The target is small ribosomal subunit protein bS16c from seed plants (Spermatophyta).

Target sequence: MVKLRLKRYGRKQCPTYRIVAIDVRSRRNGAEFAKVGIYNPRSKQISLNKSAILYFLEMGAKPTKTVFQILKKFGVLK

Starting nanobody, numbered sequentially rather than by an antibody scheme: QVQLVESGGGSVQAGGSLRLSCAASGSGFSLEIAGWFRQAPGKEREGVAALNAESGRAYYANSVKGRFTVSLDNAKNTVYLQMNSLKPEDTALYYCAAILTPRGSKDEDDSYYYWGQGTQVTVSA

Predicted complex (target, then binder):
């Protein structure tokens, strides 16, 4: 199963989040399959790769609650 | 103007193998993600396999893991699906799908999601 979730990057005082597609079936593999977006909460910048997000949703990916809300807010989901 | 063209479909008996190809025609783009979907009659389309062209990481649906292998030939912009140990349940119309980004683009919104026309795979008992 693939999930779309936030992954924290950057320094502890200046975090940047990426929306990533990750295969949860591999316990050794916390590495993401793909990066599909960036969210910087301080600058409120967001960049979404809508094509990639839709690709993974069609693949059967399940967004987390937070990612789902981001995708609705920014028009990728209804 | 990009086109994805699938080939390699056909009929085989259970236990057989097929290799599907998906050639991306056109210029001025790079593959980001490419993979395969399938749709059996009366069922919803499902993801089969995907490949991240940058990292080389692959994803497989549980139903095909260990039997199918997705790969990429960057020089030919061609994505392959090697299907081994085929079962009647694998009978479906197989679609290639890819995300392509124009070379030189810095904007992720410039990526495009393309589908092929499909190639039929039929596995008889």
């Amino acid at each position: 199963m693939v999930k779309l979730r936030l992954k924290r990057y950057g320094r502890k005082q200046c975090p940047t989040y990426r929306i990533v597609a990750i295969d949860v079936r591999s316990r050794r593999n916390g590495a993401e399959f793909a990066k599909v977006g960036i969210y910087n909460p301080r600058s409120k910048q967001i960049s979404l790769n809508k094509s990639a997000i839709l690709y993974f949703l069609e693949m059967g990916a399940k967004p987390t609650k937070t990612v789902f809300q981001i995708l609705k807010k920014f028009g990728v989901l209804k | 103007q990009v086109q994805l063209v699938e080939s390699g479909g056909g009929s085989v008996q259970a236990g057989g193998s097929l290799r599907l190809s998906c050639a991306a025609s056109g210029s001025g783009f790079s593959l980001e993600i490419a993979g395969w979907f399938r749709q059996a009659p009366g069922k919803e389309r499902e993801g089969v396999a995907a490949l991240n062209a940058e990292s080389g990481r692959a994803y497989y649906a549980n139903s095909v893991k260990g039997r199918f292998t997705v790969s990429l030939d960057n020089a030919k912009n061609t994505v392959y699906l090697q299907m081994n140990s085929l079962k009647p349940e694998d009978t479906a119309l197989y679609y290639c799908a890819a995300i392509l980004t124009p070379r030189g683009s810095k904007d992720e919104d410039d990526s495009y999601y393309y589908w092929g026309q499909g190639t039929q795979v039929t596995v008889s008992a």

Every structure and binding effect here is a computational prediction, not a measurement.

## Variant 1: positions 33 and 108

We begin with p.Ile33Ser/p.Glu108Ala, and predicted binding is greatly reduced. In the starting binder, CDR1 Ile33 rests against target Tyr55 and Phe56, while CDR3 Glu108 touches target Asn49. The variant cannot be placed reliably, so its contacts are unknown. A small, polar serine may suit those rings poorly, but either substitution could be responsible.

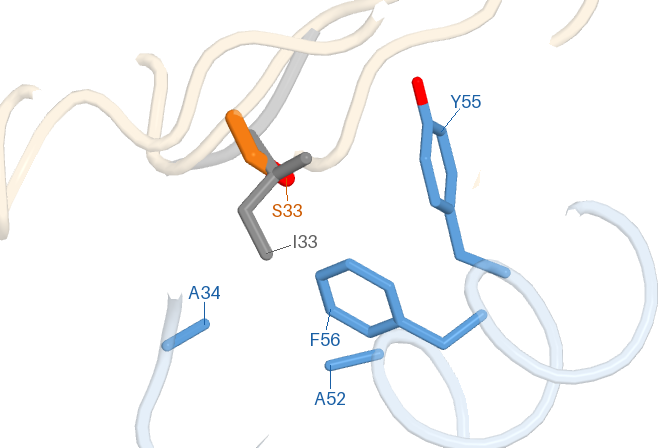
p.Ile33Ser overlaid on the earlier pose near target Tyr55 and Phe56, with the old side chain gray, the new one orange and target residues blue. Only one of the repeated predictions is pictured each time, with dashes for its possible hydrogen bonds; the description keeps to bonds found in a majority of the models.

## Variant 2: positions 51 and 111

With p.Leu51Arg/p.Ser111Glu, the nanobody is predicted to bind more weakly. Its Leu51 only grazes target Phe33, and its Ser111 backbone hydrogen-bonds to target Ser51. Both substitutions introduce charge, but with no dependable pose we cannot trace the cause.

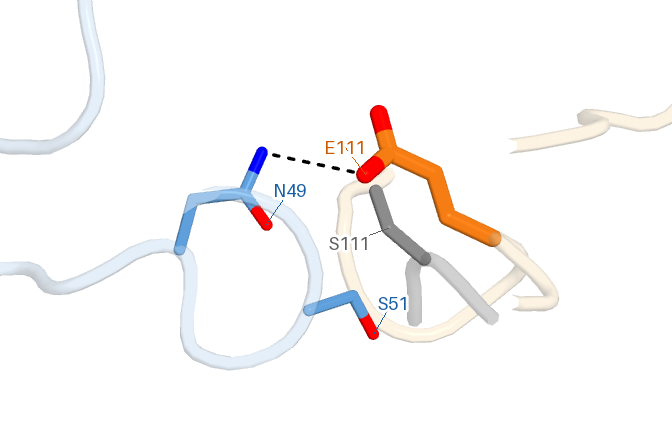
p.Ser111Glu beside target Asn49 and Ser51.

## Variant 3: positions 33 and 35

The pair p.Ile33Leu/p.Gly35Asp is predicted to destabilize the complex severely. Both original residues meet target Tyr55, Ile33 through packing and Gly35 through a backbone hydrogen bond. Aspartate may force bulk and charge into a tight space, although the new arrangement is too uncertain to tell.

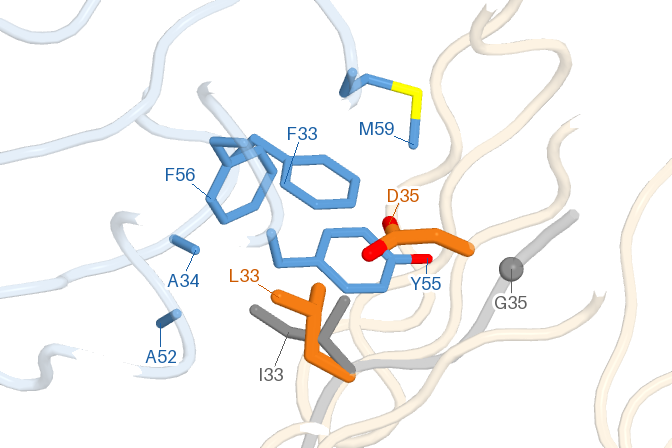
p.Ile33Leu/p.Gly35Asp overlaid on the earlier pose near target Phe33, Tyr55, Phe56 and Met59.

## Variant 4: positions 109 and 113

Next comes p.Asp109Phe/p.Tyr113Leu, and predicted binding is improved. In CDR3, Asp109 hardly reaches the target, whereas phenylalanine lies across two target stretches, Lys35 to Ile38 and Ser47 to Asn49. Binder Glu108 gains a salt bridge to target Lys35, though binder Arg57 now approaches the like-charged target Arg28.

Leu113 keeps tyrosine's contact with target Tyr55 but gives up Ser51 and Leu54. The broad new ring at 109 is therefore the likelier contributor, although it is not tested alone. Both substitutions carry forward into the parent sequence, our running best.

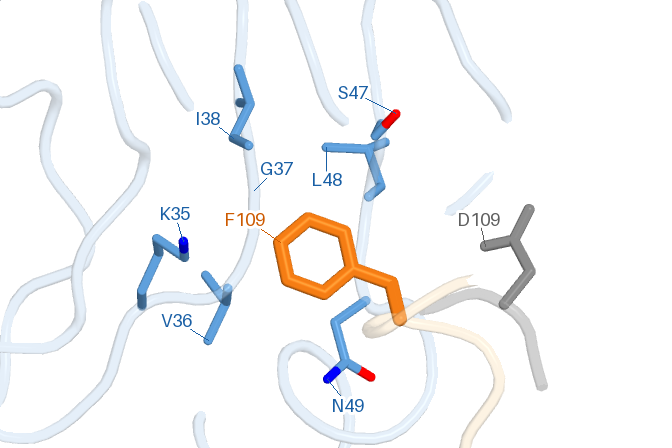
p.Asp109Phe against target Lys35 to Ile38 and Ser47 to Asn49, with the old binder overlaid on the new pose.

## Variant 5: positions 32 and 99

With p.Glu32Gln/p.Ile99Val, the nanobody is predicted to bind more tightly. Gln32 keeps the hydrogen bond to target Asn49 while shedding a charge. The smaller Val99 still touches target Ser51, Ala52 and Tyr55, and binder Leu113 picks up target Leu54. Perhaps a neutral amide is easier to bury, or valine lets CDR3 settle closer. Both substitutions join the parent sequence.

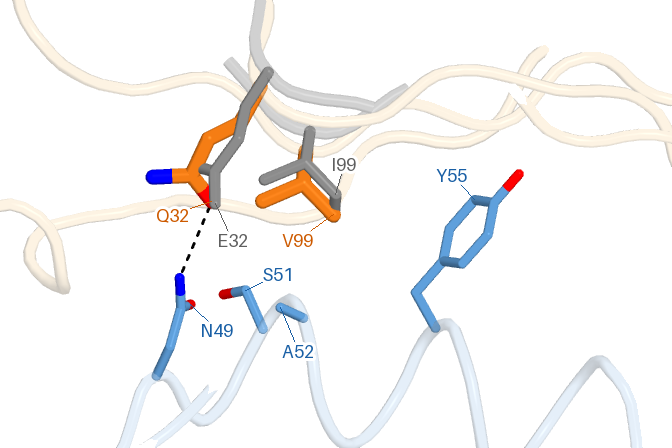
p.Glu32Gln/p.Ile99Val with target Asn49, Ser51, Ala52 and Tyr55.

## Variant 6: positions 35 and 59

For p.Gly35Ala/p.Tyr59Val, the predicted effect is strongly negative. Ala35 touches target Tyr55 but lacks glycine's backbone hydrogen bond, and binder Ala50 and Ala97 lose that ring. In CDR2, Val59 gains target Met1 but surrenders Asp23 and Met59. The added methyl may displace the target's tyrosine while valine leaves another surface poorly covered.

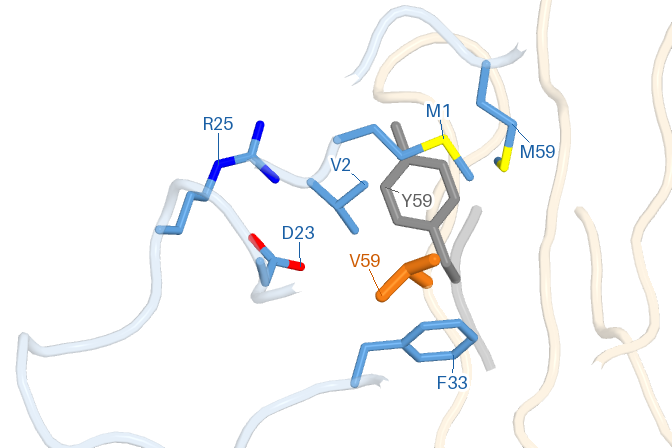
p.Tyr59Val among target Met1, Val2, Asp23, Phe33 and Met59.

## Variant 7: positions 58 and 109

Predicted binding is reduced by p.Ala58Gly/p.Phe109Ile. Binder position 58 stays marginal to the interface. Ile109 retains only target Leu48 from phenylalanine's wide footprint, and the salt bridge from binder Glu108 to target Lys35 disappears. Being hydrophobic seems insufficient here: a branched chain lacks the ring's reach.

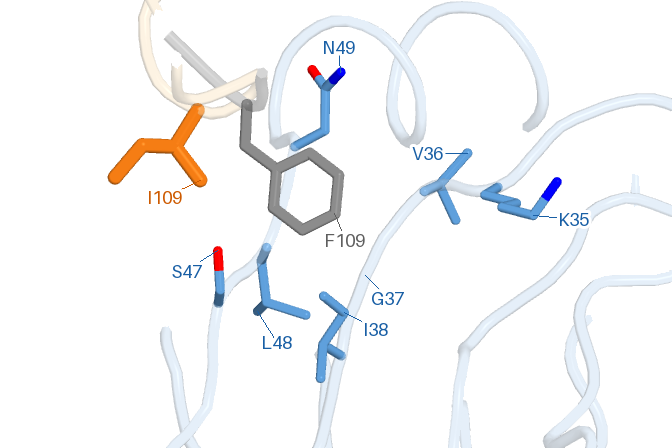
p.Phe109Ile against target Lys35 to Ile38 and Ser47 to Asn49.

## Variant 8: positions 32 and 52

Now take p.Gln32Asn/p.Asn52Tyr, which is predicted to destabilize the complex. Asn32, a methylene shorter than glutamine, no longer holds target Asn49. Tyr52 lies against target Phe33 and Phe56 but forfeits asparagine's hydrogen bond to the Phe33 backbone. The added aromatic contact apparently cannot repay the lost polar ones.

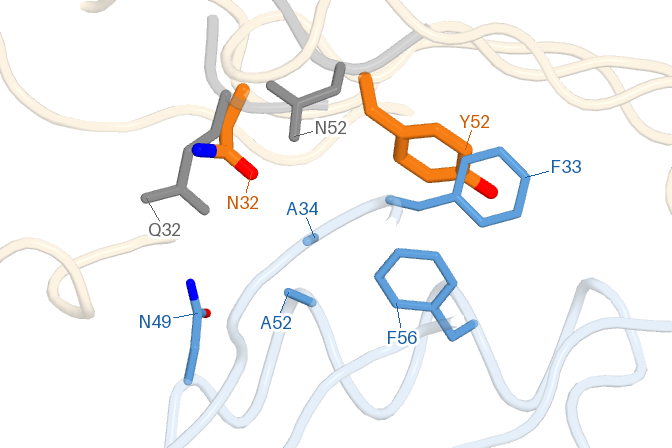
p.Gln32Asn/p.Asn52Tyr with target Phe33, Asn49 and Phe56.

## Variant 9: positions 51 and 109

With p.Leu51Lys/p.Phe109Tyr, predicted binding is essentially unchanged. Binder position 51 remains peripheral. Tyr109 covers most of phenylalanine's patch, losing target Lys35 and Ile38 but hydrogen-bonding to the backbone of target Gly37. Either ring seems acceptable, and the parent sequence stays as it is.

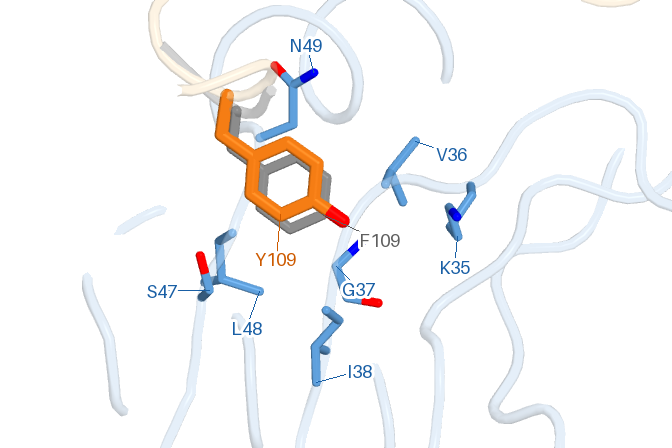
p.Phe109Tyr against target Lys35 to Ile38 and Ser47 to Asn49.

## Variant 10: positions 111 and 112

The variant p.Ser111Gly/p.Tyr112Leu is predicted to bind more weakly. Gly111 preserves the backbone hydrogen bond to target Ser51 but, having no hydroxyl, loses the one serine makes to target Asn49 in the parent sequence. Position 112 scarcely meets the target either way, so the missing bond or a looser CDR3 may explain the result.

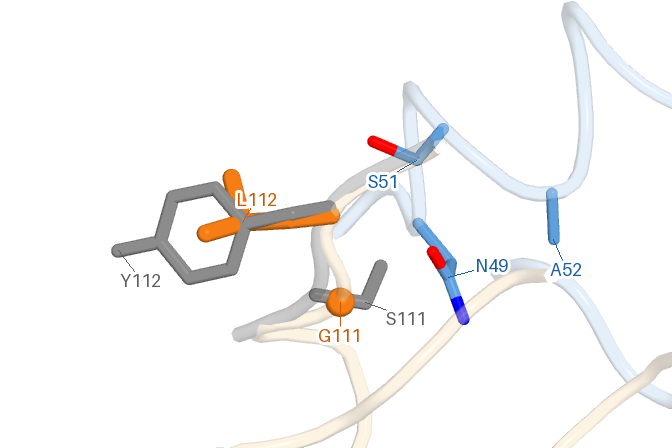
p.Ser111Gly/p.Tyr112Leu beside target Asn49, Ser51 and Ala52.

## Variant 11: positions 33 and 109

The predicted effect of p.Ile33Val/p.Phe109Ile is negative. Val33 still meets target Tyr55 and Phe56, but Ile109 merely brushes target Leu48, and binder Glu108 again loses its salt bridge. Seeing this pattern with a different partner substitution strengthens the case for a ring at 109.

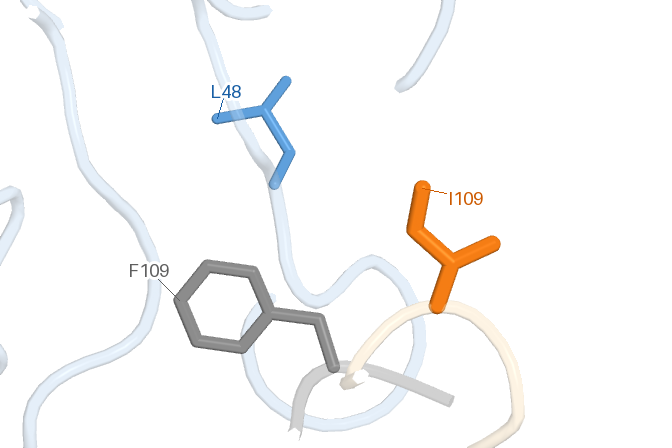
p.Phe109Ile near target Leu48, with the old binder overlaid on the new pose.

## Variant 12: positions 33 and 108

With p.Ile33Met/p.Glu108Tyr, predicted binding is sharply reduced. Met33 keeps target Tyr55 and Phe56 and adds target Phe33. Tyr108 exchanges the salt bridge to target Lys35 for a backbone hydrogen bond to target Asn49. The lost charge pair or methionine's flexibility could be costly, and we cannot separate them.

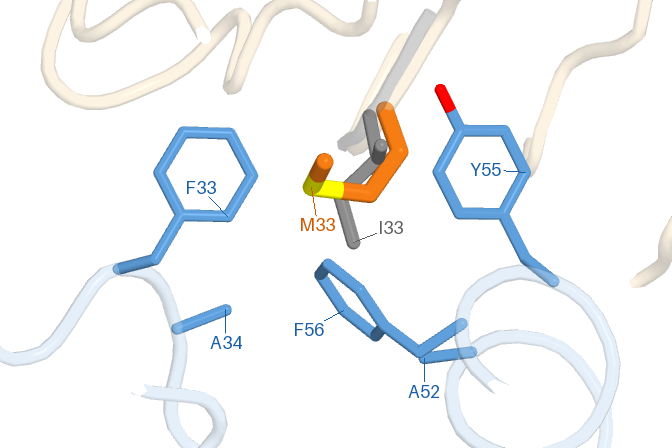
p.Ile33Met among target Phe33, Tyr55 and Phe56.

## Variant 13: positions 55 and 58

For p.Ser55Arg/p.Ala58Leu, the predicted effect is roughly neutral. Both CDR2 positions only skim target Phe33 before and after, with Arg55 also brushing target Glu32. There seems to be room for larger side chains but little for them to grip, and neither is kept.

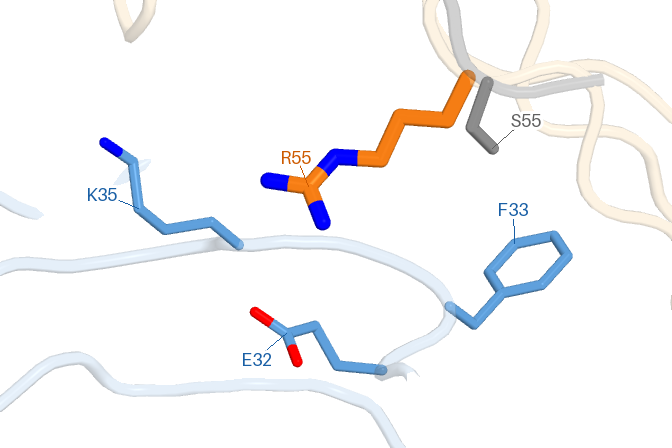
p.Ser55Arg near target Glu32, Phe33 and Lys35.

## Variant 14: positions 59 and 113

Together, p.Tyr59Phe/p.Leu113Trp are predicted to destabilize the complex. Without its hydroxyl, binder residue 59 loses target Asp23. Trp113 reaches target Glu58 but drops the packing and backbone hydrogen bond that leucine now makes with target Ser51. Binder Ala50 also loses its contacts, suggesting a shift across the interface.

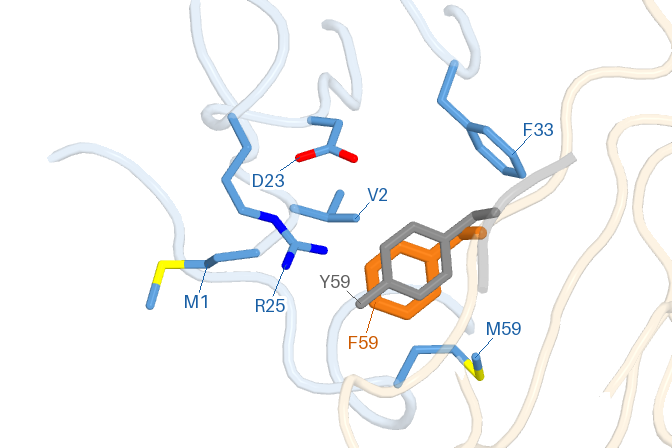
p.Tyr59Phe among target Val2, Asp23, Phe33 and Met59.

## Variant 15: positions 34 and 58

Predicted binding is about the same with p.Ala34Gly/p.Ala58Thr. Binder position 34 stays at the fringe of target Tyr55, and position 58 at the fringe of target Phe33. No contacts change, which fits the outcome, and we keep the parent sequence.

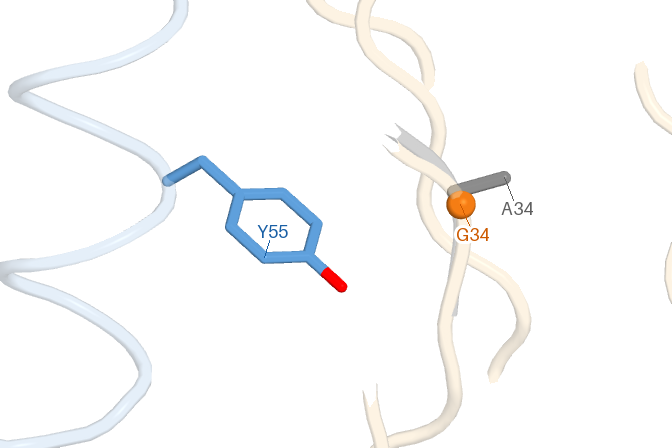
p.Ala34Gly beside target Tyr55.

## Variant 16: positions 52 and 113

Carrying p.Asn52Trp/p.Leu113Gln, the nanobody is predicted to bind more weakly. Trp52 reaches target Ala34, Ala52 and Phe56 but, like tyrosine earlier, abandons the hydrogen bond to the target's Phe33 backbone. Gln113 bonds to the backbone of target Ser51 but loses Leu54. The salt bridge from framework Arg45 to target Glu58 also breaks, so the new contacts seem to displace more useful ones.

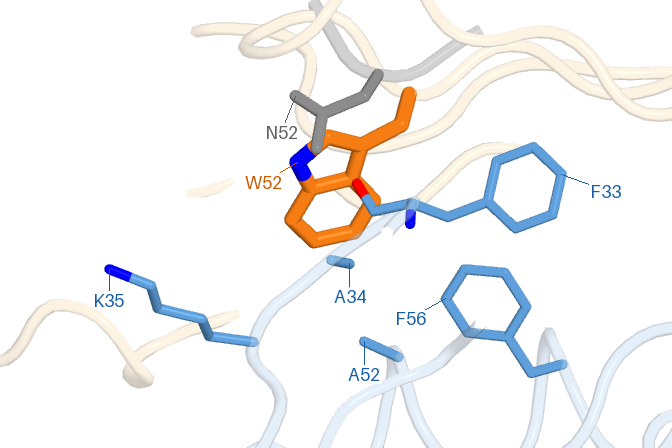
p.Asn52Trp with target Phe33, Ala34, Ala52 and Phe56.

## Variant 17: positions 50 and 112

The predicted effect of p.Ala50Tyr/p.Tyr112Thr is strongly negative. Tyr50 adds target Phe56 to alanine's contacts with target Phe33, Tyr55 and Met59, while position 112 stays peripheral. However, binder Tyr59, Val99 and Leu113 lose target Met59, Ala52 and Leu54, respectively. A large ring in this central spot may wedge the surfaces apart.

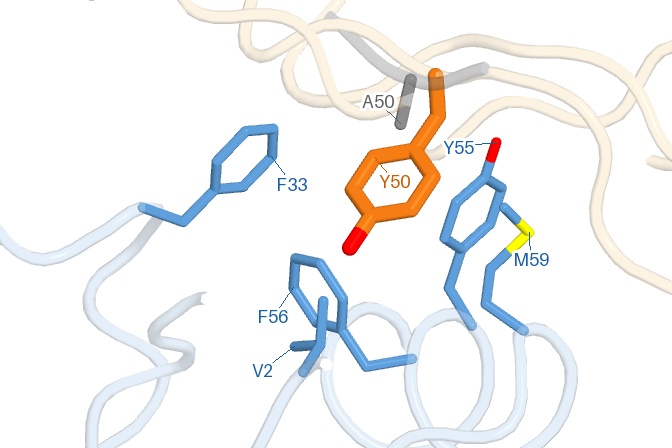
p.Ala50Tyr among target Val2, Phe33, Tyr55, Phe56 and Met59.

## Variant 18: positions 57 and 59

With p.Arg57Thr/p.Tyr59Asp, predicted binding is reduced. Thr57 still touches target Phe33 but loses arginine's hydrogen bond to the backbone of target Glu32. Asp59 bonds to the backbone of target Met1, yet leaves target Val2 and Met59 and brings its negative charge near target Asp23. Repulsion and lost contacts may both contribute.

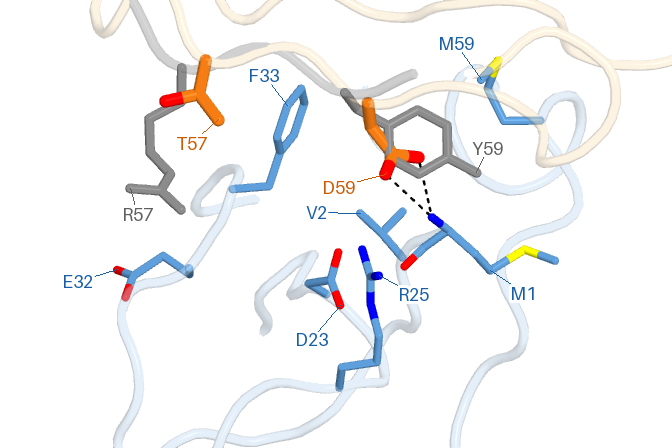
p.Arg57Thr/p.Tyr59Asp with target Met1, Val2, Asp23, Glu32, Phe33 and Met59.

## What the predictions favor

The best design is variant 5, carrying p.Glu32Gln/p.Ile99Val/p.Asp109Phe/p.Tyr113Leu. It is predicted to bind much more tightly than the starting nanobody, with moderate confidence in the modelled interface.

Final sequence: QVQLVESGGGSVQAGGSLRLSCAASGSGFSLQIAGWFRQAPGKEREGVAALNAESGRAYYANSVKGRFTVSLDNAKNTVYLQMNSLKPEDTALYYCAAVLTPRGSKDEFDSYLYWGQGTQVTVSA

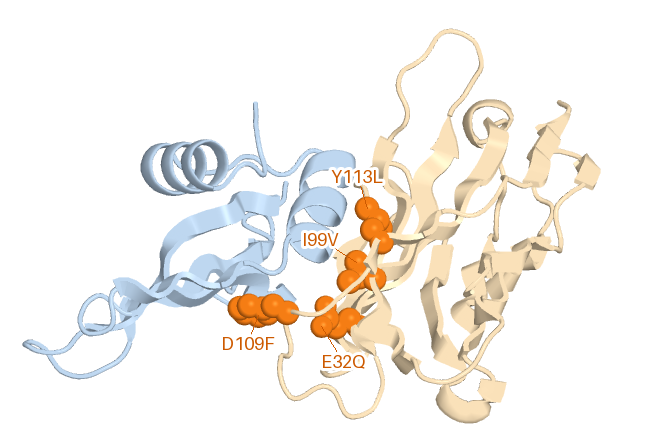
The whole final complex, with the target pale blue, the binder pale orange and side chains that differ from the start as orange spheres.

So what does this target want? Around its Tyr55 helix and nearby Phe33, the predictions favor a close, largely nonpolar fit: small binder residues at Gly35 and Ala50, aliphatic ones at Ile33, Val99 and Leu113, and the full ring and hydroxyl of Tyr59. Framework Phe37, Arg45 and Trp115 also meet this helix, though they are never varied. Across the target strands around Gly37 and Leu48, the predictions favor phenylalanine or tyrosine at binder position 109.

They also favor keeping the binder's polar links: Gln32 and Ser111 to target Asn49, Asn52 and Arg57 to the target backbone, and Glu108 to target Lys35. Binder positions 34, 55 and 58 appear tolerant.

Because the substitutions come in pairs, each single-position preference is an inference. With that caution, the predictions argue against enlarging binder positions 35, 50 or 52, removing the rings at 59 or 109, and placing a negative charge beside target Asp23.